Scientist: The target is a bacterial DUF2185 domain-containing protein, possibly just one domain of it: MNIFNYELDSTVLTTSYIISDRLPILLVFHDNDDSGIAWQFHAGNGDYSEDKLKLVSLGQILAIDPTISQLGNLPLGYKAVRKSINDRWEYLPQ

The starting binder is a nanobody, numbered sequentially rather than by an antibody scheme: QVQLQESGGGLVQAGGSLRLSCAASGSISSLNLMGWYRQAPGKLRELVAAILSSGREFYADSVKGRFTISRDNAKNTVYLQMNSLKAEDTAVYYCNAAKSTRWGVIDYWGQGTQVTVSS

A model of the two together, with the target as the first chain:
């Protein structure tokens, strides 16, 4: 569950691995920076190349994977990792 | 405390071009991301293009190569040049700006401007 209902239209960062290649979301960042982008959603495959980066709405990510709503309590400056879509999230400082 | 005013929408024939403008006013000193969303009837609002304060541009795959986002920092205005328009581009286009705060990100929205592409 997203803790801020109006964040569905918030712009978030992801990769073509998620939105085009349909890989599972396994790594999430809750960034504490000045970018205007608070969330990143990644396949966790280690490729952060600029040509792979995409911006979408949070609502688009939730439509792809509703289980990311479980991250509503991930603190600013933390990341969340899981081994598969069926595993629980582990929270780690960035 | 931030106001966004869109202009430039309208009716255009397929293959044509249109330029949208969005002027920001108010407490604009921390707008790190500006962009354009669109919403067609019965669909979720989707990101079309965004530009960071660094100048880095992002595009939805459906518009890449046809649309160009740009920013005039002196006028606090973002533009969307839309070329080679298709019927699928018909939507209400919304200007968006995002501000980072210590509690997260705050989004600001314009009222929207209709773009209609006829065959």
């Amino acid at each position: 569950m997203n803790i801020f209902n109006y964040e569905l239209d918030s712009t978030v960062l992801t990769t073509s691995y998620i939105i085009s290649d349909r890989l599972p979301i396994l790594l999430v960042f809750h960034d504490n920076d000045d970018s205007g982008i608070a969330w990143q959603f990644h396949a966790g495959n280690g490729d952060y190349s600029e040509d792979k980066l995409k911006l979408v709405s949070l609502g688009q990510i939730l439509a792809i994977d509703p289980t990311i709503s479980q991250l509503g309590n991930l603190p600013l400056g933390y990341k969340a990792v899981r081994k598969s879509i069926n595993d629980r999230w582990e929270y780690l400082p960035q | 405390q931030v106001q966004l005013q869109e202009s430039g929408g309208g009716l255009v024939q397929a293959g044509g071009s249109l330029r949208l403008s969005c002027a920001a006013s108010g407490s604009i000193s921390s707008l790190n991301l500006m962009g354009w969303y669109r919403q067609a009837p019965g669909k979720l609002r989707e990101l079309v293009a965004a530009i960071l304060s660094s100048g880095r541009e992002f595009y939805a795959d459906s518009v890449k190569g046809r649309f160009t986002i740009s920013r005039d920092n002196a006028k606090n205005t973002v533009y969307l040049q839309m070329n080679s328009l298709k019927a699928e581009d018909t939507a209400v286009y919304y200007c968006n700006a995002a501000k980072s705060t210590r509690w997260g990100v705050i989004d600001y929205w314009g009222q929207g401007t209709q773009v209609t592409v006829s065959s």

Where do they meet?

Colleague: The nanobody's CDR1 and CDR3 meet an acidic target loop running from Asp33 to Ala38. CDR2 lies against the target's Glu50 and its strand from Leu53 to Leu55. The framework reaches that strand too, along with the target's Asp9 and Thr11. All structures and effects here come from computation, not from experiment.

Scientist: What does Asn32→His do? In CDR1, Asn32 rests against the target's Asp34 and Ser35 and hydrogen-bonds to the Asp34 backbone.

Colleague: It is predicted to destabilize the complex severely. No reliable binding pose emerges, so there are no new contacts to read. The imidazole ring may be too bulky so close to the loop.

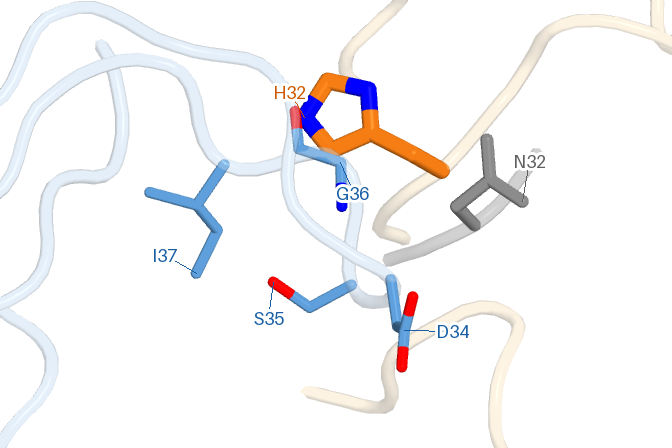
Asn32→His beside target Asp34 and Ser35, with the old side chain gray, the new one orange and target residues blue. The close-ups each come from a single predicted structure, whose polar contacts are dashed; the text follows the consensus of the predictions, so the two can differ.

Scientist: Next door, Leu33 touches the target's Thr11 and Gly36. What about Leu33→Ile?

Colleague: Strong destabilization is predicted, and the binder's placement becomes uncertain. Isoleucine is just as hydrophobic but branches nearer the backbone, so shape probably matters here.

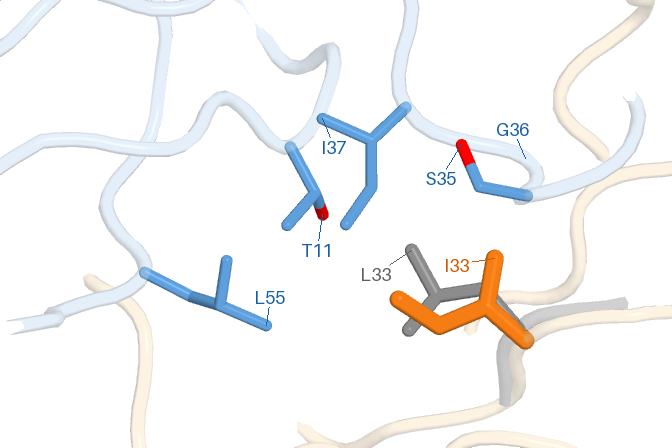
Leu33→Ile overlaid on the parent's pose, near target Thr11, Gly36 and Ile37.

Scientist: And Asn32→Pro, at the position that touches target Asp34 and Ser35 and bonds to the Asp34 backbone?

Colleague: That is predicted to stabilize the complex, and the variant becomes the parent. Pro32 loses the hydrogen bond but still lies against both residues, while the binder's Leu33 shifts from target Gly36 to Ile37. Proline's compact ring may hold CDR1 in a shape that suits the loop.

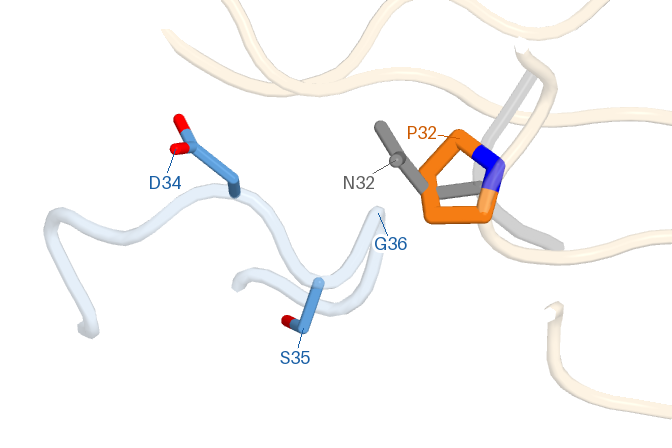
Asn32→Pro with target Asp34, Ser35 and Gly36.

Scientist: In CDR3, Ser100 hydrogen-bonds to the backbone of target Asp33 and Gly36 and touches Asp34. How does Ser100→Pro fare?

Colleague: The complex is predicted to be far less stable, with no dependable pose. Proline has neither a hydroxyl nor a backbone NH to donate, so it probably cannot replace serine's bonds to the loop.

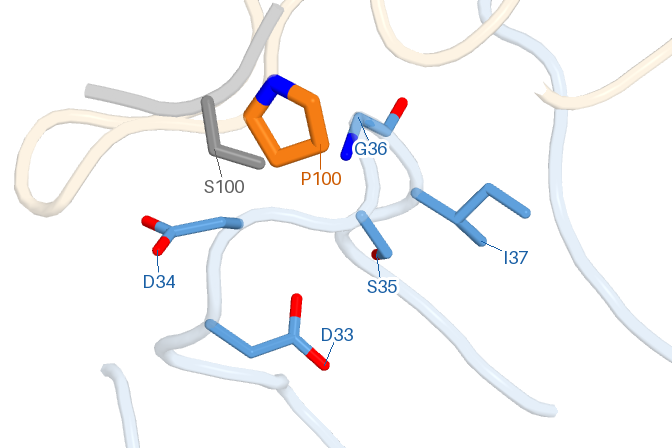
Ser100→Pro overlaid on the parent's pose, by target Asp33 to Ile37.

Scientist: Phe58 in CDR2 lies across the target's Leu53, Lys54 and Leu55. What happens with Phe58→Leu?

Colleague: It is predicted to destabilize the complex greatly, and the model cannot settle on a placement. A broad, flat ring likely covers that strand in a way the smaller leucine cannot.

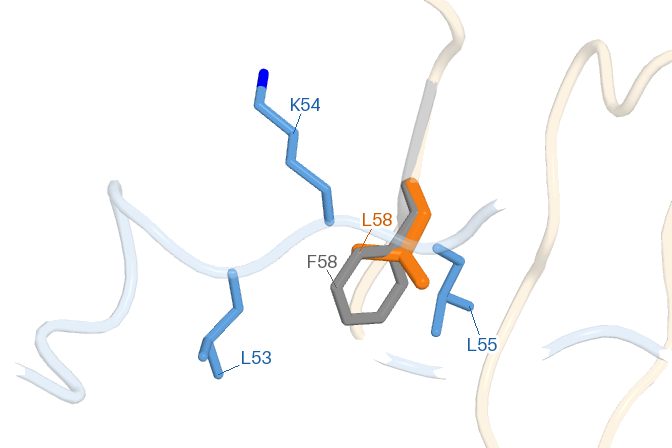
Phe58→Leu overlaid on the parent's pose, against target Leu53, Lys54 and Leu55.

Scientist: What about Ser100→Tyr, replacing the serine that bonds to the backbone of target Asp33 and Gly36?

Colleague: Here the prediction is a large destabilization, without a trustworthy pose. Tyrosine keeps a hydroxyl but carries it at the far end of a ring, presumably too far out and with too much bulk for this loop.

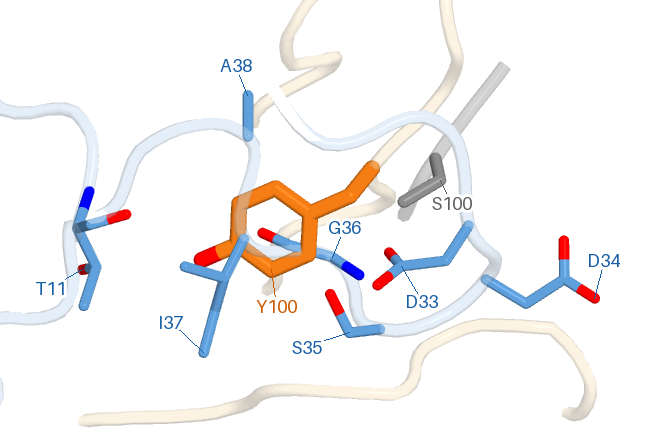
Ser100→Tyr overlaid on the parent's pose, near target Thr11 and Asp33 to Ala38.

Scientist: Further along CDR3, Asp107 hydrogen-bonds to the target's Ser10. What does Asp107→Asn do?

Colleague: It is predicted to stabilize the complex, so it joins Pro32 in the parent. Asn107 keeps the Ser10 bond and now touches target Glu7. Elsewhere, the binder's Ala98 loses contact with target Gly36, and its Val105 with Ile37 and Ala38. The likely benefit is shedding a negative charge near the target's Glu7 and Asp9 while keeping nearly the same size and shape.

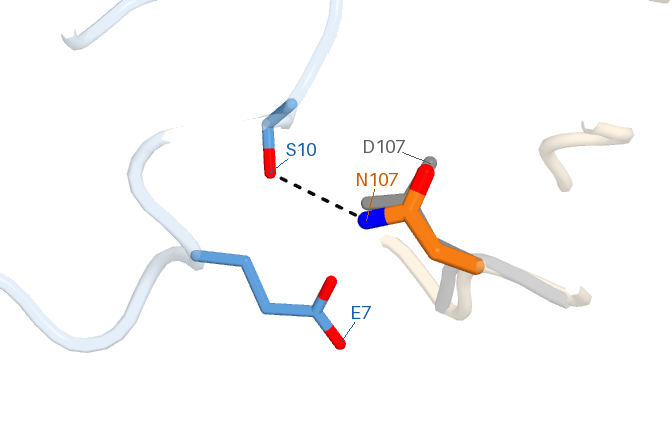
Asp107→Asn with target Glu7 and Ser10.

Scientist: Leu52 in CDR2 only grazes the target's Ile37. And Leu52→Trp?

Colleague: The substitution is predicted to destabilize the complex heavily, leaving the pose unresolved. A light contact need not mean spare room, and the indole may simply not fit.

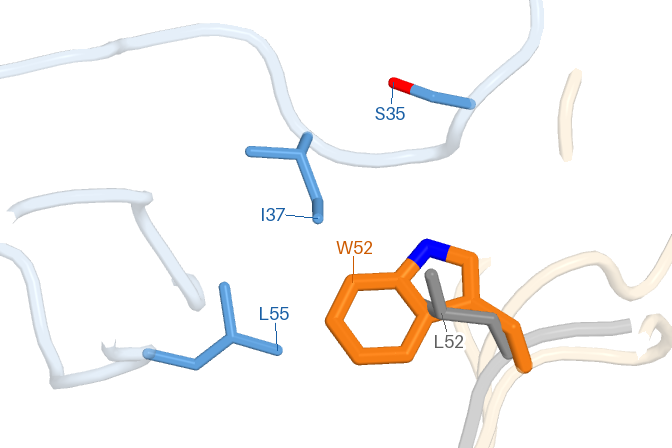
Leu52→Trp overlaid on the parent's pose, near target Ser35, Ile37 and Leu55.

Scientist: In this parent, Pro32 rests against target Ser35. How about Pro32→Leu?

Colleague: A steep fall in stability is predicted, with no credible pose. Leucine frees the backbone and projects further, and either change could upset the fit of CDR1.

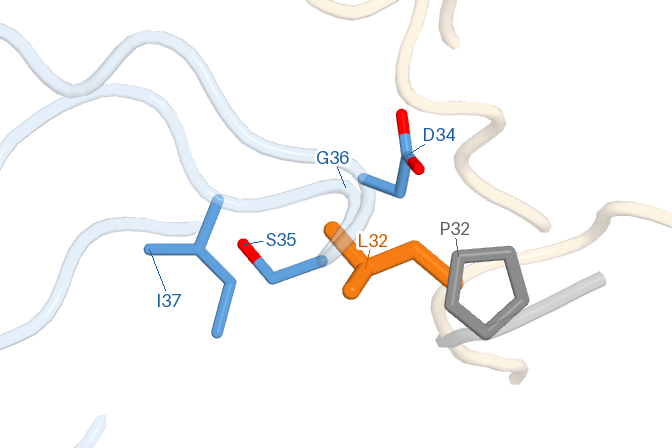
Pro32→Leu overlaid on the parent's pose, beside target Asp34 to Ile37.

Scientist: Ser100 now bonds to the backbone of target Ser35 as well as Asp33 and Gly36, and still touches Asp34. What does Ser100→Pro do in this parent?

Colleague: As before, it is predicted to destabilize the complex severely, and no pose is convincing. The loop seems to need a small hydrogen-bond donor here in either background.

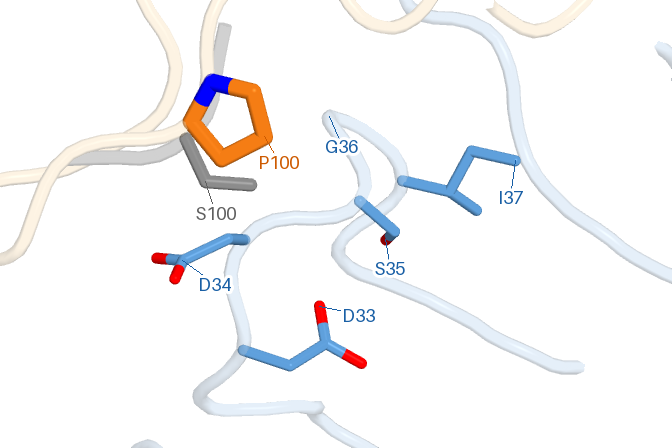
Ser100→Pro overlaid on the parent's pose, with target Asp33, Ser35 and Gly36.

Scientist: Arg56 in CDR2 lies against the target's Glu50, forming a salt bridge and a hydrogen bond to its backbone. What about Arg56→Glu?

Colleague: The predicted destabilization is large. The binder adopts a different pose, in which Glu56 forms a salt bridge with target Lys54. Reversing the charge probably makes the position beside Glu50 repulsive, and the new pairing does not appear to compensate.

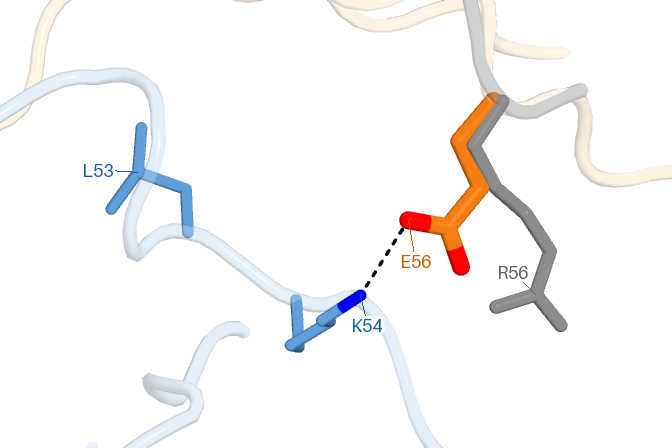
Arg56→Glu near target Leu53 and Lys54, with the parent overlaid on the variant's pose.

Scientist: And Phe58→Arg, replacing the ring that covers target Leu53, Lys54 and Leu55?

Colleague: That is predicted to leave the complex much less stable. Arg58 gains a salt bridge and a backbone hydrogen bond with target Glu50, but along the strand it keeps only Leu55. The binder's Arg56 loses its own bond to the Glu50 backbone, and framework Tyr37 and Leu47 lose target Ser57 and Val56, respectively. It seems to trade valuable aromatic packing for competition over a partner already taken.

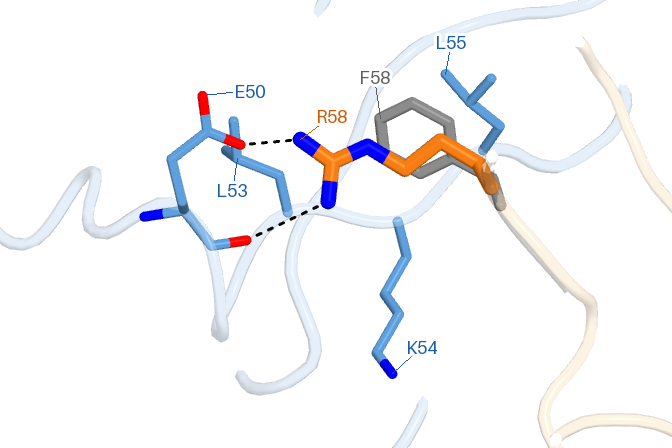
Phe58→Arg with target Glu50 and Leu53 to Leu55.

Scientist: Val105 in CDR3 touches the target's Tyr6 and Gly36. What comes of Val105→Leu?

Colleague: Predicted stability is essentially unchanged, so the parent keeps valine. Leu105 touches the same residues. The binder's Leu33 and Ala98 gain contact with target Gly36, while Leu33 loses Ile37. There is apparently room for a slightly larger hydrophobic side chain, but little to gain from it.

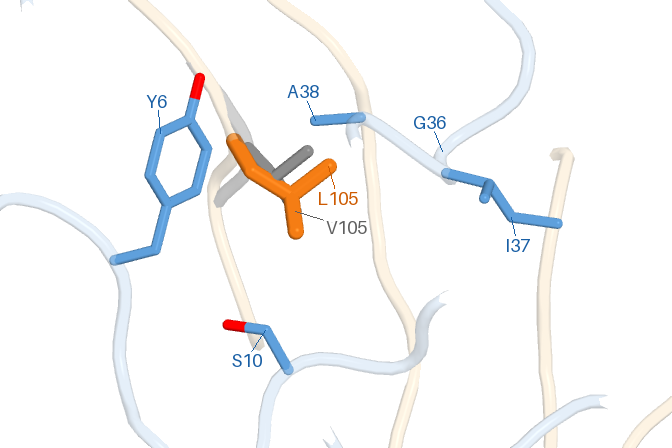
Val105→Leu with target Tyr6 and Gly36.

Scientist: What about Pro32→Ile, at the CDR1 contact with target Ser35?

Colleague: It is predicted to destabilize the complex sharply, and the docking is uncertain. Taken with leucine, this suggests that proline contributes through its geometry more than through hydrophobicity.

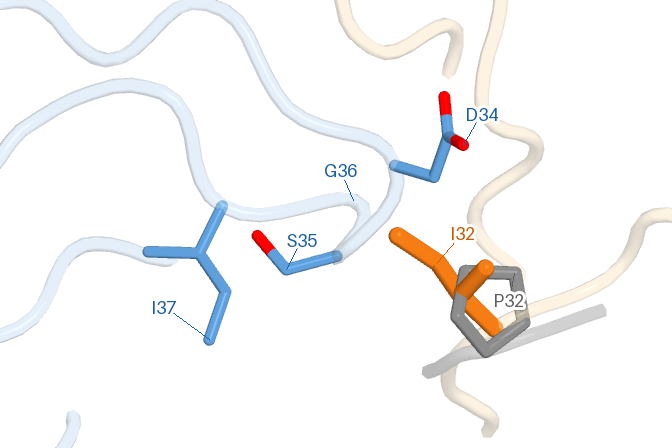
Pro32→Ile overlaid on the parent's pose, near target Asp34, Ser35 and Gly36.

Scientist: Leu33 currently sits against target Thr11 and Ile37. How does Leu33→Gln fare?

Colleague: The complex is predicted to lose a great deal of stability, and no clear pose remains. Glutamine puts a polar amide into a largely nonpolar contact. Given the isoleucine result, the position probably needs both leucine's shape and its hydrophobicity.

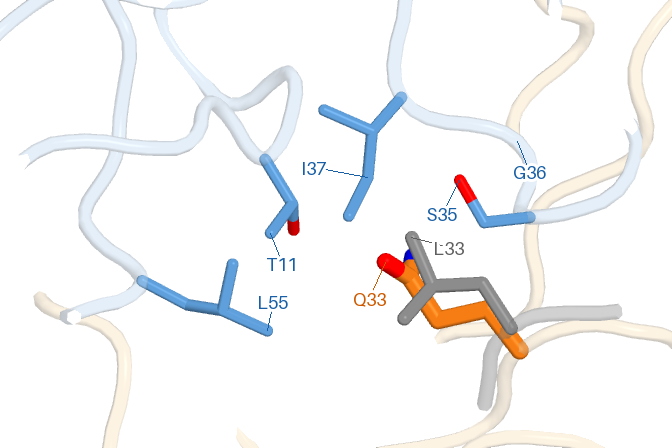
Leu33→Gln with target Thr11, Ile37 and Leu55.

Scientist: Phe58 still spans target Leu53 to Leu55. What does Phe58→Leu do with Asn107 present?

Colleague: Again a major destabilization is predicted, with no reliable placement. Neither leucine nor arginine seems able to reproduce the ring's coverage of the strand.

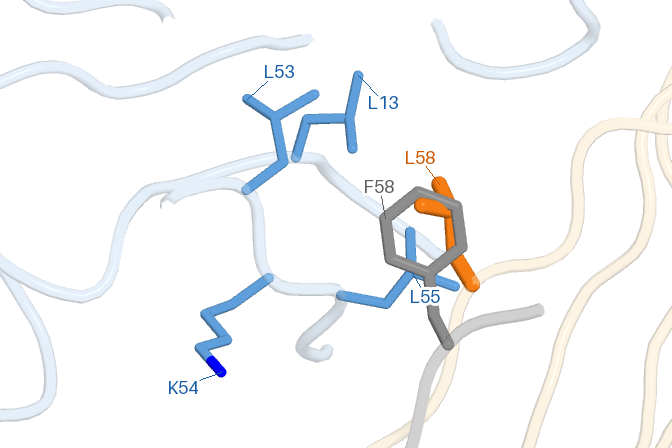
Phe58→Leu with target Leu13 and Leu53 to Leu55.

Scientist: And Pro32→Thr, where proline touches target Ser35?

Colleague: That is predicted to destabilize the complex greatly. Yet Thr32 touches target Asp34 and Ser35 and hydrogen-bonds to the backbone of Ser35 and Gly36, while the binder's Asn107 loses target Glu7. The contacts do not readily explain so large a drop, though losing proline's rigidity may contribute.

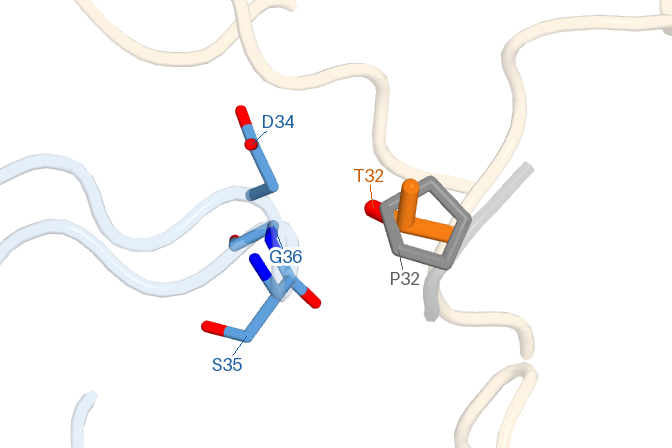
Pro32→Thr with target Asp34, Ser35 and Gly36.

Scientist: Asn107 touches target Glu7 and hydrogen-bonds to Ser10. What about Asn107→Tyr?

Colleague: Strong destabilization is predicted, and the pose cannot be trusted. Tyrosine is also uncharged, so neutrality alone is not enough. The position likely needs a short polar group that can bond to Ser10 without crowding.

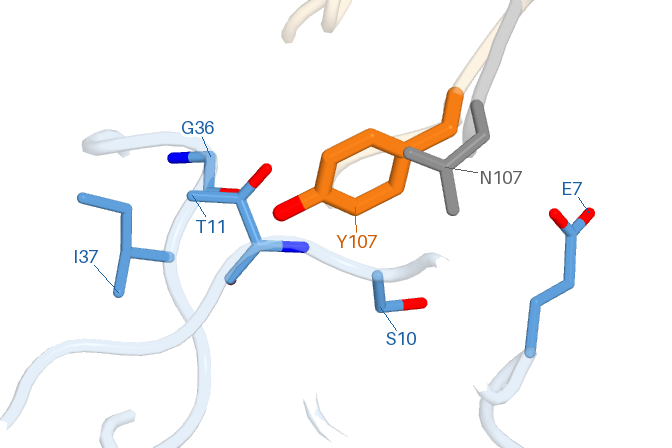
Asn107→Tyr overlaid on the parent's pose, near target Glu7, Ser10 and Thr11.

Scientist: Which design comes out best overall?

Colleague: The one carrying Asn32→Pro + Asp107→Asn. Together they are predicted to stabilize the complex greatly relative to the start, and the interface is modelled with confidence.

Its sequence is: QVQLQESGGGLVQAGGSLRLSCAASGSISSLPLMGWYRQAPGKLRELVAAILSSGREFYADSVKGRFTISRDNAKNTVYLQMNSLKAEDTAVYYCNAAKSTRWGVINYWGQGTQVTVSS

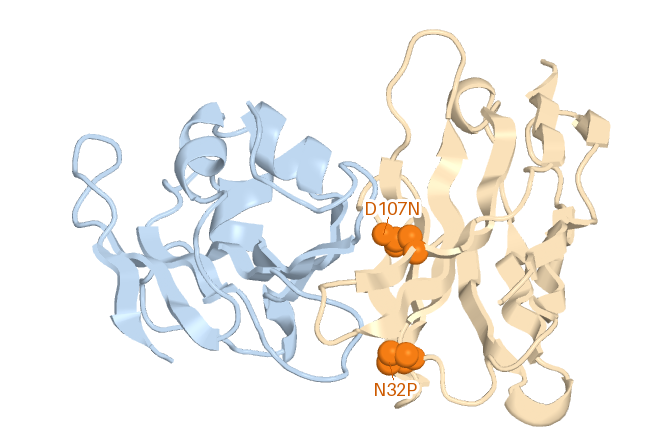
The final complex, with the target pale blue, the binder pale orange and the side chains that differ from the start as orange spheres.

Scientist: So what does this target want from a binder?

Colleague: Against the target's Asp33 to Ile37 loop, the predictions favor a close fit: a rigid proline at binder position 32, leucine at 33, and a small donor, serine, at 100. At the target's Leu53 to Leu55 strand they favor the aromatic Phe58, with the positive Arg56 paired to target Glu50. Beside target Glu7 and Ser10 they favor a short, neutral amide at 107. Position 105 accepts valine or leucine.

The framework also carries part of the modelled interface, although no variant tests it. Its Tyr37 hydrogen-bonds to target Asp9 and Thr11, Arg45 pairs with Asp9, and Trp109 bonds to Glu7 and touches Asp9. Its Leu47 lies against target Leu55 and Val56, and Asp61 pairs with target Lys54, which also has the like charge of binder Lys64 nearby.

The predictions disfavor bulky rings at binder positions 32, 52, 100 and 107, proline at 100, negative charge at 56 or 107, and giving up Pro32, Leu33 or Phe58. As Thr32 and Arg58 show, added hydrogen bonds or salt bridges need not raise predicted stability when they replace a residue that already fits.